# Swaps in a minibinder against FabY

The target was the N-acetyltransferase domain of the probable acyltransferase FabY from Escherichia coli O157:H7.

Target sequence: YHLRVPQTEEELERYYQFRWEMLRKPLHQPKGSERDAWDAMAHHQMVVDEQGNLVAVGRLYINADNEASIRFMAVHPDVQDKGLGTLMAMTLESVARQEGVKRVTCSAREDAVEFFAKLGFVNQGEITTPTTTPIRHFLMIKPVA

Starting binder: MAALERQMRRHMKNKYGLPDEKISELWEYFVEIEKKGELPEGAFTAAEFFDRIYEEYKARKGR

Structure prediction before any mutation:
């Protein structure tokens, strides 16, 4: 597997298509729902296999208050047991550290809380999300300094 | 200074020649709309995004 930053128009198209297929299509969300206004200023990462197939994606956004958040993490279901979620989260944390950010947050779905906890994120409690899903979400924070 | 603020200031100075005071006004506008979740859509790069913020800011002043 290889870490890549999507840079070309073709790479970005594949990156956003994968995000939709993994995170929006299963929820019957339309094309375009996989993007938001924050994407233009965010750090994007993808993982490709040796054949060049896209197998994982993730986003790190650093806001005006210099607070970093991980969003839109997805791993292809056929390779879930290969530690790619951990690789992606650690890579995005490394980007945050390089940018001088002191901590990284995520809005973890209830079923992902244990995954992020094993990576050193600390659960801060349940939050109300703007999504239409009934899934409970938790704010989680990890110091990166 | 946040990395995003440095990026905006560089872009606005290089492309538009704006004085620092004007860029600071624009930055405060950006911070406001970011907190409200009202960022303009349709940009693919940070440069395009800052251009749209500037156009939106100018339109707001014209009201």
């Amino acid at each position: 597997y290889h870490l890549r930053v999507p840079q070309t128009e073709e790479e970005l198209e594949r990156y956003y298509q994968f995000r939709w297929e993994m995170l929006r299509k299963p929820l019957h969300q339309p094309k375009g729902s996989e993007r938001d206004a924050w994407d233009a200023m965010a750090h994007h990462q993808m993982v490709v296999d040796e054949q060049g197939n896209l197998v994982a994606v993730g986003r790190l956004y650093i806001n005006a208050d210099n607070e970093a958040s991980i969003r839109f993490m997805a791993v292809h279901p056929d390779v879930q047991d290969k530690g790619l979620g951990t690789l992606m989260a650690m890579t995005l944390e490394s980007v945050a550290r390089q940018e001088g950010v002191k901590r990284v947050t995520c809005s973890a779905r209830e079923d992902a809380v244990e995954f992020f906890a094993k990576l050193g994120f600390v659960n801060q409690g349940e939050i109300t999300t703007p999504t239409t899903t009934p899934i409970r979400h938790f704010l989680m924070i990890k110091p990166v300094a | 200074m946040a990395a995003l603020e440095r990026q905006m200031r560089r872009h606005m100075k290089n492309k538009y020649g704006l004085p620092d005071e004007k860029i600071s006004e624009l930055w405060e506008y950006f911070v406001e709309i970011e907190k409200k979740g009202e960022l303009p859509e349709g940009a693919f790069t940070a440069a395009e995004f800052f251009d749209r913020i500037y156009e939106e800011y100018k339109a707001r002043k014209g009201r």

Every structure and outcome here came from computing and comparing predicted complexes, and none was measured.

## 1. Glutamine 7 to arginine

Gln7, in the binder's first helix, had no consistent contact with the target. With arginine there, predicted affinity improved, and the swap was kept. Arg7 hydrogen-bonded to the backbone of target Met41, probably thanks to its longer reach. Binder Ala3 also gained a backbone hydrogen bond to target Asn66.

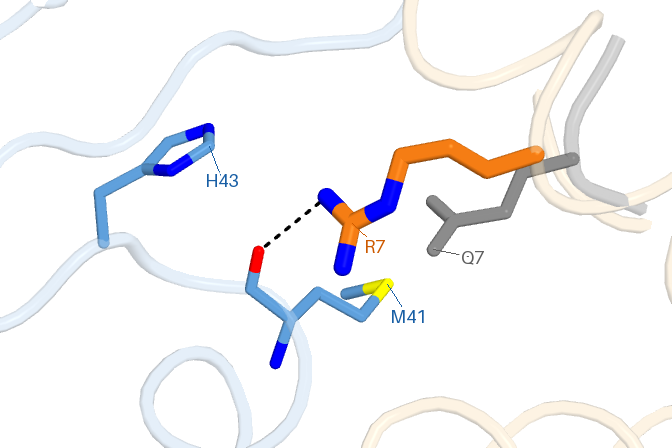
Glutamine 7 to arginine near target Met41 and His43, with the old side chain gray, the new one orange and target residues blue. Only one of the repeated predictions is pictured each time, with dashes for its possible hydrogen bonds; only those that persist from model to model count as bonds in the text.

## 2. Phenylalanine 44 to arginine and phenylalanine 49 to leucine

The binder's loop residue Phe44 rested against target Arg35, and Phe49, in its third helix, against target Ala40 and Met41. Owing to the two swaps, the modelled complex strengthened, and both were carried forward. Leu49 kept the same partners, Arg44 only grazed target Ala40, and binder Ala3 lost its hydrogen bond. This design alone could not apportion the credit.

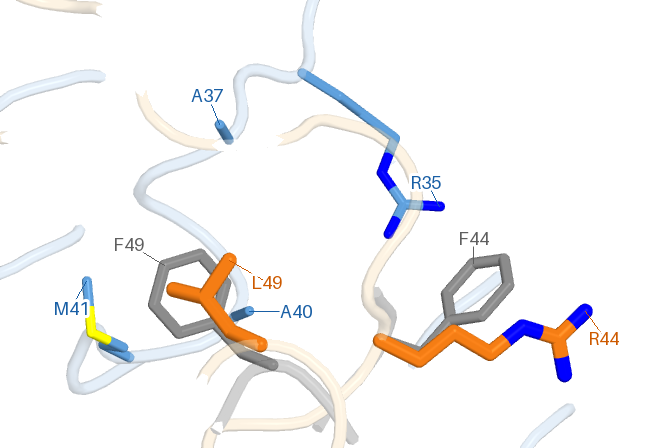
Phenylalanine 44 to arginine and phenylalanine 49 to leucine, with target Arg35, Ala37, Ala40 and Met41.

## 3. Arginine 44 to phenylalanine

Binder Arg44, which grazed target Ala40, returned to phenylalanine while Leu49 stayed. The short version: much worse predicted binding, so arginine remained. The binder could not be placed reliably, leaving no contacts to interpret. Phenylalanine may be a liability in this loop, at least alongside Leu49.

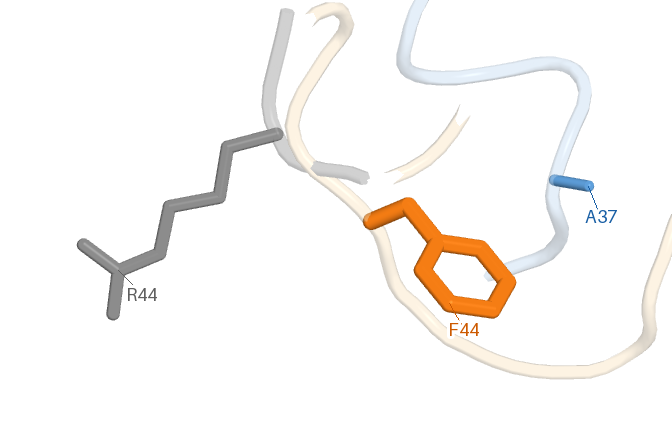
Arginine 44 to phenylalanine, with target Ala37.

## 4. Alanine 43 to methionine

Ala43, in the same binder loop, only brushed target Ala40. Swapping in methionine was predicted to leave an about equally good binder, and alanine stayed. Met43 made no closer contact, suggesting that extra bulk had little to grip. Elsewhere, binder Ala3 regained its bond to target Asn66, while binder Phe50 lost contact with target Met41.

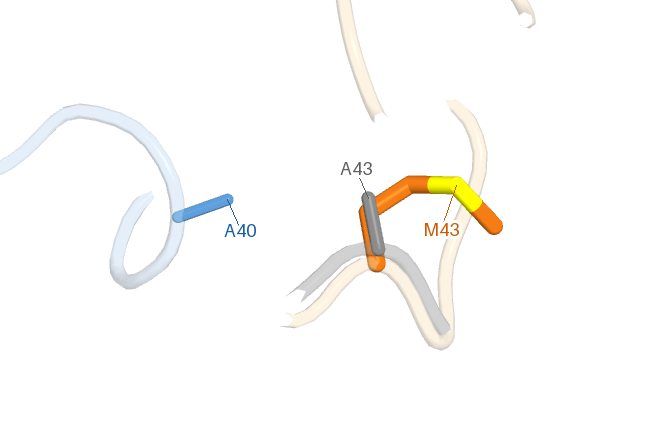
Alanine 43 to methionine, with target Ala40.

## 5. Glutamate 34 to aspartate

Glu34, in the binder's second helix, lay against target Tyr61, Asn63 and Ala64, hydrogen-bonding to Tyr61 and the Ala64 backbone. Put simply, aspartate made the binder stick far less tightly in the prediction, and it was dropped. Asp34 bonded to target Trp38 and Tyr61 but, one carbon shorter, apparently could not reach Ala64 or pack as before. Binder Arg7 and Ala46 also lost their holds on target Met41.

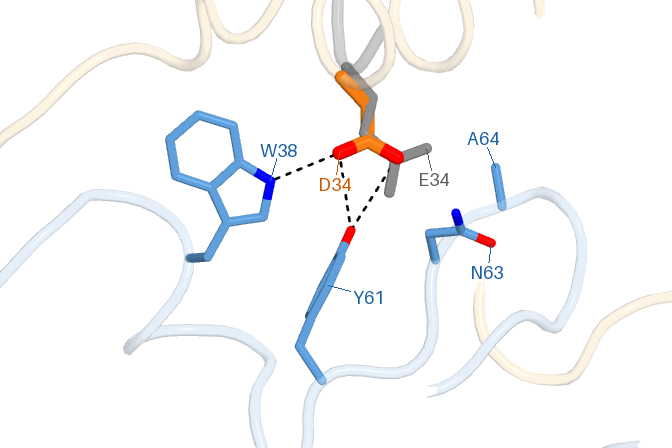
Glutamate 34 to aspartate, with target Trp38, Tyr61, Asn63 and Ala64.

## 6. Leucine 4 to phenylalanine

Leu4, in the binder's first helix, sat against target Met41. The phenylalanine variant was predicted to perform far worse than the best design so far and was set aside. Phe4 still touched Met41, but binder Phe30 no longer did, and binder Arg7 traded its hydrogen bond there for simple packing. The larger ring probably crowded its neighbours.

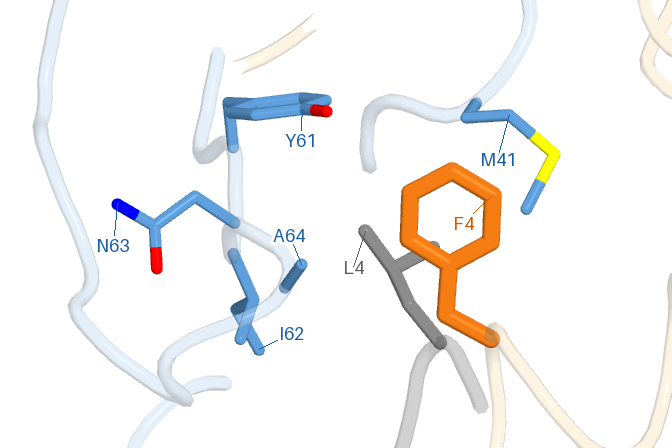
Leucine 4 to phenylalanine, with target Met41 and Tyr61 through Ala64.

## 7. Phenylalanine 30 to leucine

Phe30, in the binder's second helix, also leaned on target Met41. With leucine there, predicted affinity was roughly maintained, and Phe30 stayed. Leu30 had no consistent target contact, but binder Leu39 picked up target Ala37 and Met41, and binder Ala3 bonded to target Asn66. These gains may have offset the loss.

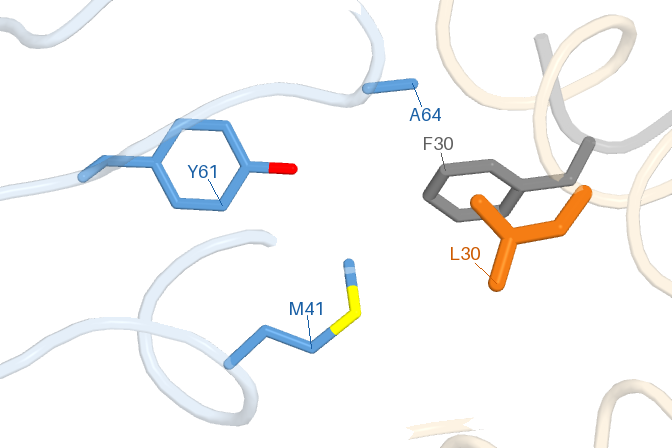
Phenylalanine 30 to leucine, with target Met41, Tyr61 and Ala64.

## 8. Alanine 3 to tyrosine

Ala3, in the binder's first helix, scarcely reached target Asn66 and Glu99. Owing to the tyrosine, the computed complex strengthened, making this the best design so far. Tyr3 settled against target Ile62 and Glu99 and made a backbone hydrogen bond to Asn66. Its ring likely covered surface that alanine was too small to use.

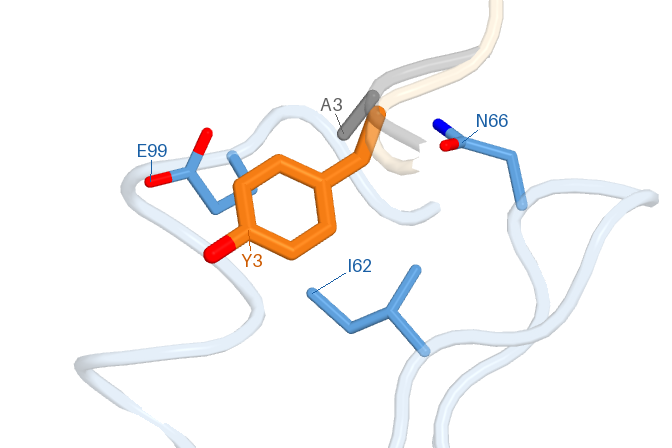
Alanine 3 to tyrosine, with target Ile62, Asn66 and Glu99.

## 9. Tryptophan 27 to tyrosine and threonine 45 to leucine

Trp27, in the binder's second helix, covered target Ala64, while its loop residue Thr45 skimmed target Ala40. In short, the pair gave worse predicted binding, and neither was kept. Tyr27 hydrogen-bonded to the Ala64 backbone, and Leu45 stayed peripheral. Binder Val31 gained contact with Ala64 and binder Lys35 a salt bridge to target Asp65, while binder Leu4 lost target Tyr61. Losing tryptophan's broad ring may have mattered, but neither swap was tested alone.

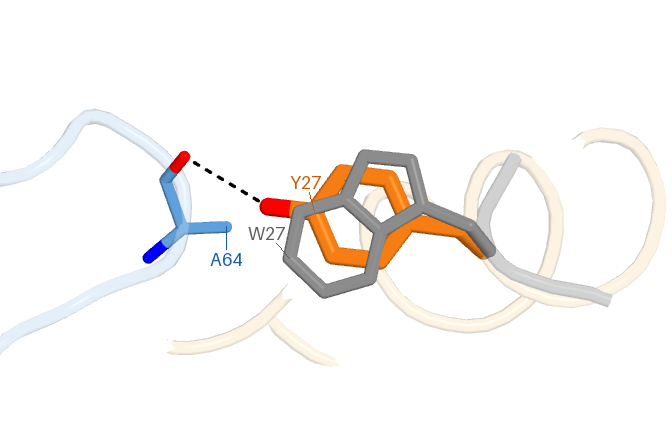
Tryptophan 27 to tyrosine, with target Ala64.

## 10. Leucine 39 to proline and alanine 46 to proline

The binder's loop residue Leu39 touched target Trp38. Ala46, in its third helix, touched target Met41 and shared a backbone-to-backbone hydrogen bond with target Ala40. Swapping in both prolines was predicted to leave a far weaker binder, so they were discarded.

Pro39 contacted target Ala37 and Trp38, and Pro46 target Ala40 and Met41, but the backbone bond vanished, as did binder Arg7's bond to Met41. Proline lacks an amide hydrogen and restricts the backbone, so either swap could have contributed.

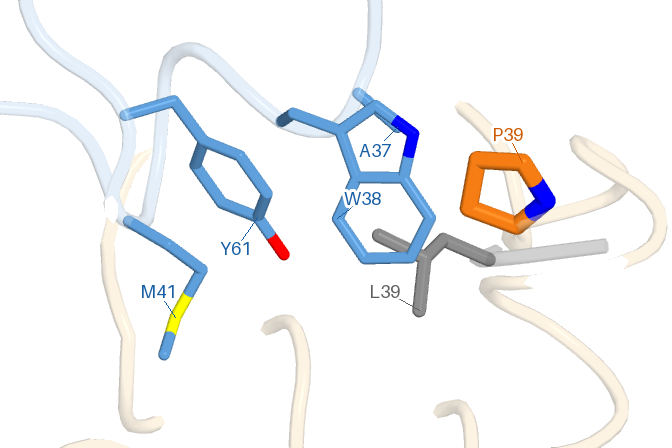
Leucine 39 to proline, with target Ala37, Trp38, Met41 and Tyr61.

## 11. Tyrosine 3 to alanine and leucine 39 to proline

Binder Tyr3 engaged target Ile62, Asn66 and Glu99, and binder Leu39 met target Trp38. Put simply, these swaps made the modelled binder stick far less tightly, and both were rejected. Ala3 gave up the ring's packing, Pro39 again met target Ala37 and Trp38, and binder Arg7 lost its hydrogen bond. Undoing the tyrosine probably explained some of the drop, leaving proline's share uncertain.

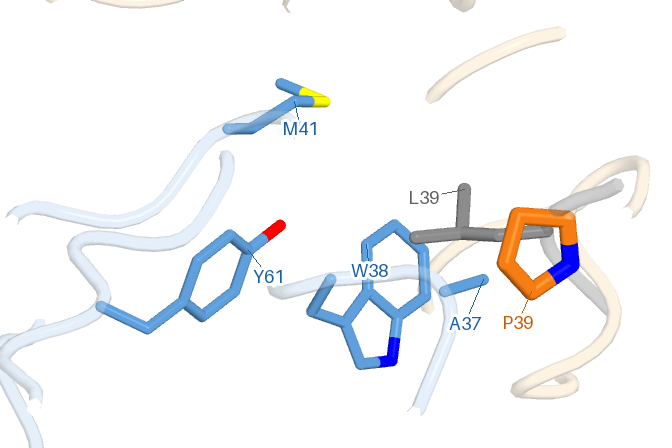
Leucine 39 to proline, with target Ala37, Trp38, Met41 and Tyr61.

## 12. Valine 31 to aspartate and glutamate 34 to isoleucine

In the binder's second helix, Val31 lightly touched target Ala64, while Glu34 bonded to target Tyr61 and Ala64. The double variant was predicted to perform far worse than the best design so far and was dropped. No dependable bound arrangement emerged. Isoleucine's side chain cannot make glutamate's hydrogen bonds, a plausible cause, though Asp31 could also have hurt.

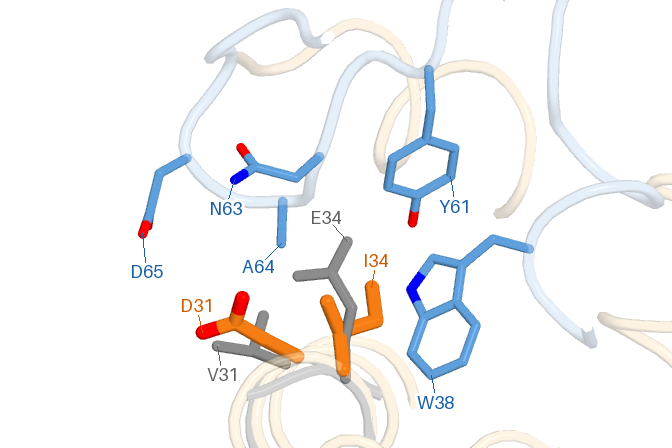
Valine 31 to aspartate and glutamate 34 to isoleucine, overlaid on the earlier design's pose, with target Trp38, Tyr61 and Asn63 through Asp65.

## 13. Glycine 37 to isoleucine

Gly37, in the binder's loop, made only glancing contact with target Trp38. With isoleucine there, predicted affinity worsened, so glycine stayed. Ile37 did pack against Trp38, so the contacts did not explain the loss. Perhaps the loop needed a backbone shape that glycine adopts more easily.

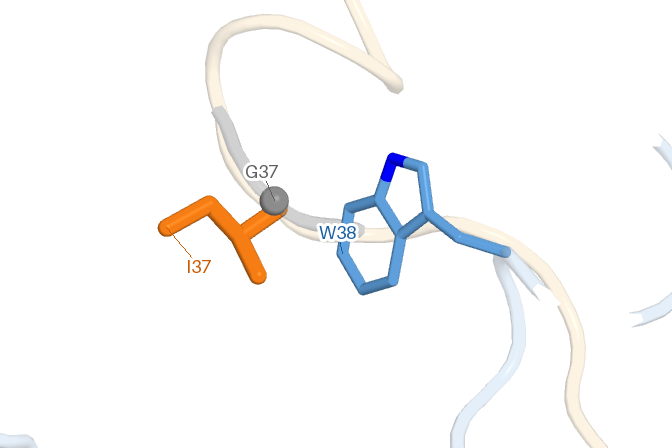
Glycine 37 to isoleucine, with target Trp38.

## 14. Alanine 46 to glycine

Binder Ala46 touched target Met41 and bonded through its backbone to target Ala40. After the swap, the predicted complex held about as before, and alanine was retained. Gly46 lost the Met41 contact but kept the backbone bond, suggesting that the methyl group was dispensable.

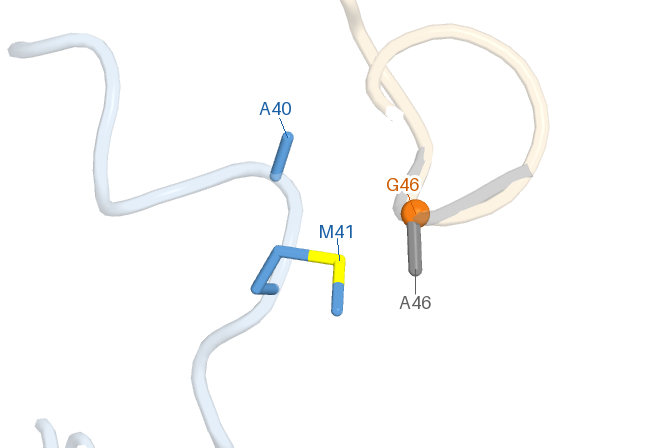
Alanine 46 to glycine, with target Ala40 and Met41.

## 15. Leucine 4 to isoleucine

Binder Leu4 by now nestled against target Met41, Tyr61 and Asn63. The short version for isoleucine: worse expected binding, so leucine stayed. Ile4 kept those partners and added target Ile62, which left the loss unexplained by contacts. Branching nearer the backbone may have suited the helix or the site less well.

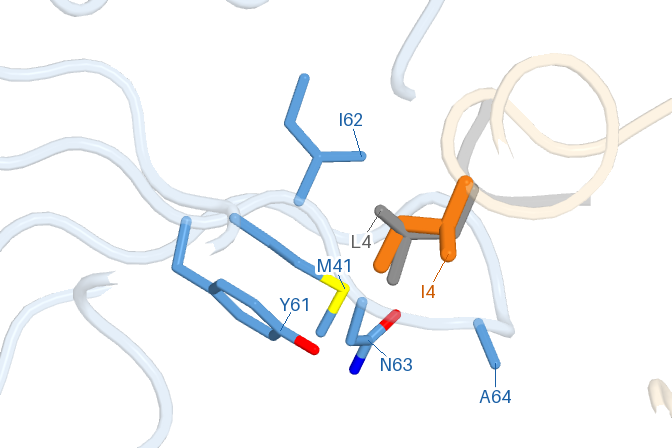
Leucine 4 to isoleucine, with target Met41 and Tyr61 through Ala64.

## 16. Arginine 44 to proline

In the binder's loop, Arg44 only skirted target Glu9, Arg35 and Ala40. Swapping in proline was predicted to leave a comparable binder, and arginine stayed. Pro44 just brushed Ala40. Arginine's charge thus seemed unnecessary, and its advantage in design 3 more likely lay in avoiding phenylalanine.

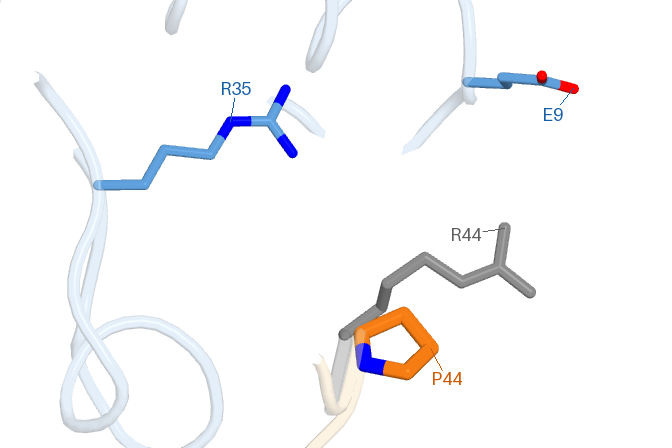
Arginine 44 to proline, with target Glu9 and Arg35.

## 17. Phenylalanine 30 to tyrosine

Binder Phe30 rested on target Met41, and this swap added a hydroxyl to its ring. Put simply, the binder was predicted to stick far less tightly, and the swap was not kept. Tyr30 hydrogen-bonded to target Tyr61 but left Met41. Since leucine had lost that contact harmlessly, the likelier problem was fitting a polar group into a snug, greasy site.

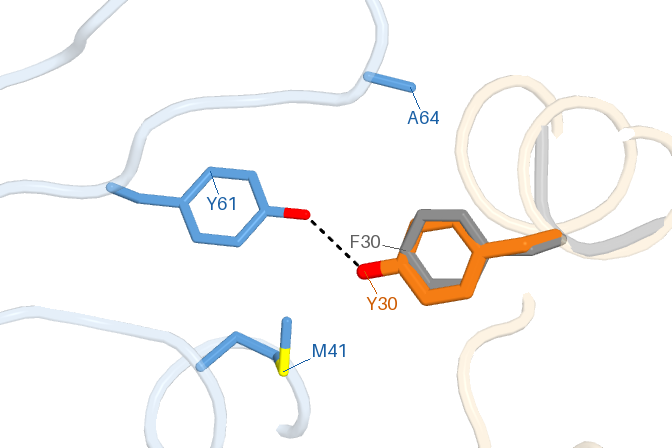
Phenylalanine 30 to tyrosine, with target Met41, Tyr61 and Ala64.

## What the predictions favored

The best design overall was design 8, predicted to bind far better than the start. It carried alanine 3 to tyrosine, glutamine 7 to arginine, phenylalanine 44 to arginine and phenylalanine 49 to leucine.

Final binder: MAYLERRMRRHMKNKYGLPDEKISELWEYFVEIEKKGELPEGARTAAELFDRIYEEYKARKGR

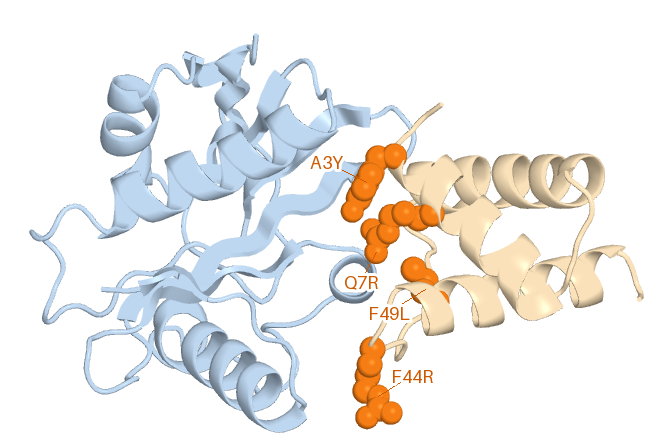
The final complex, with the target pale blue, the binder pale orange and side chains that differ from the start as orange spheres.

The predictions favored surrounding target Met41 with nonpolar binder side chains, here Leu4, Phe30, Ala46, Leu49 and Phe50. Around that core, they favored binder Arg7 reaching the Met41 backbone, Glu34 bonding to target Tyr61 and Ala64, and Tyr3 covering target Ile62 and Glu99. The confidently modelled final interface also paired binder Trp27 with target Ala64, binder Leu39 with target Trp38, binder Arg6 with target Glu99 in a salt bridge, and the backbones of binder Ala46 and target Ala40.

On the binder, the predictions tolerated Leu30, Met43, Pro44 and Gly46. They argued against enlarging or rebranching Leu4, shortening Glu34, adding a hydroxyl to Phe30, giving Gly37 a bulky side chain, or pairing Phe44 with Leu49. Prolines at 39 and 46 and the loss of Trp27 looked risky, though they were tried only in combinations. An extra contact was generally a poor trade when it disturbed the existing fit.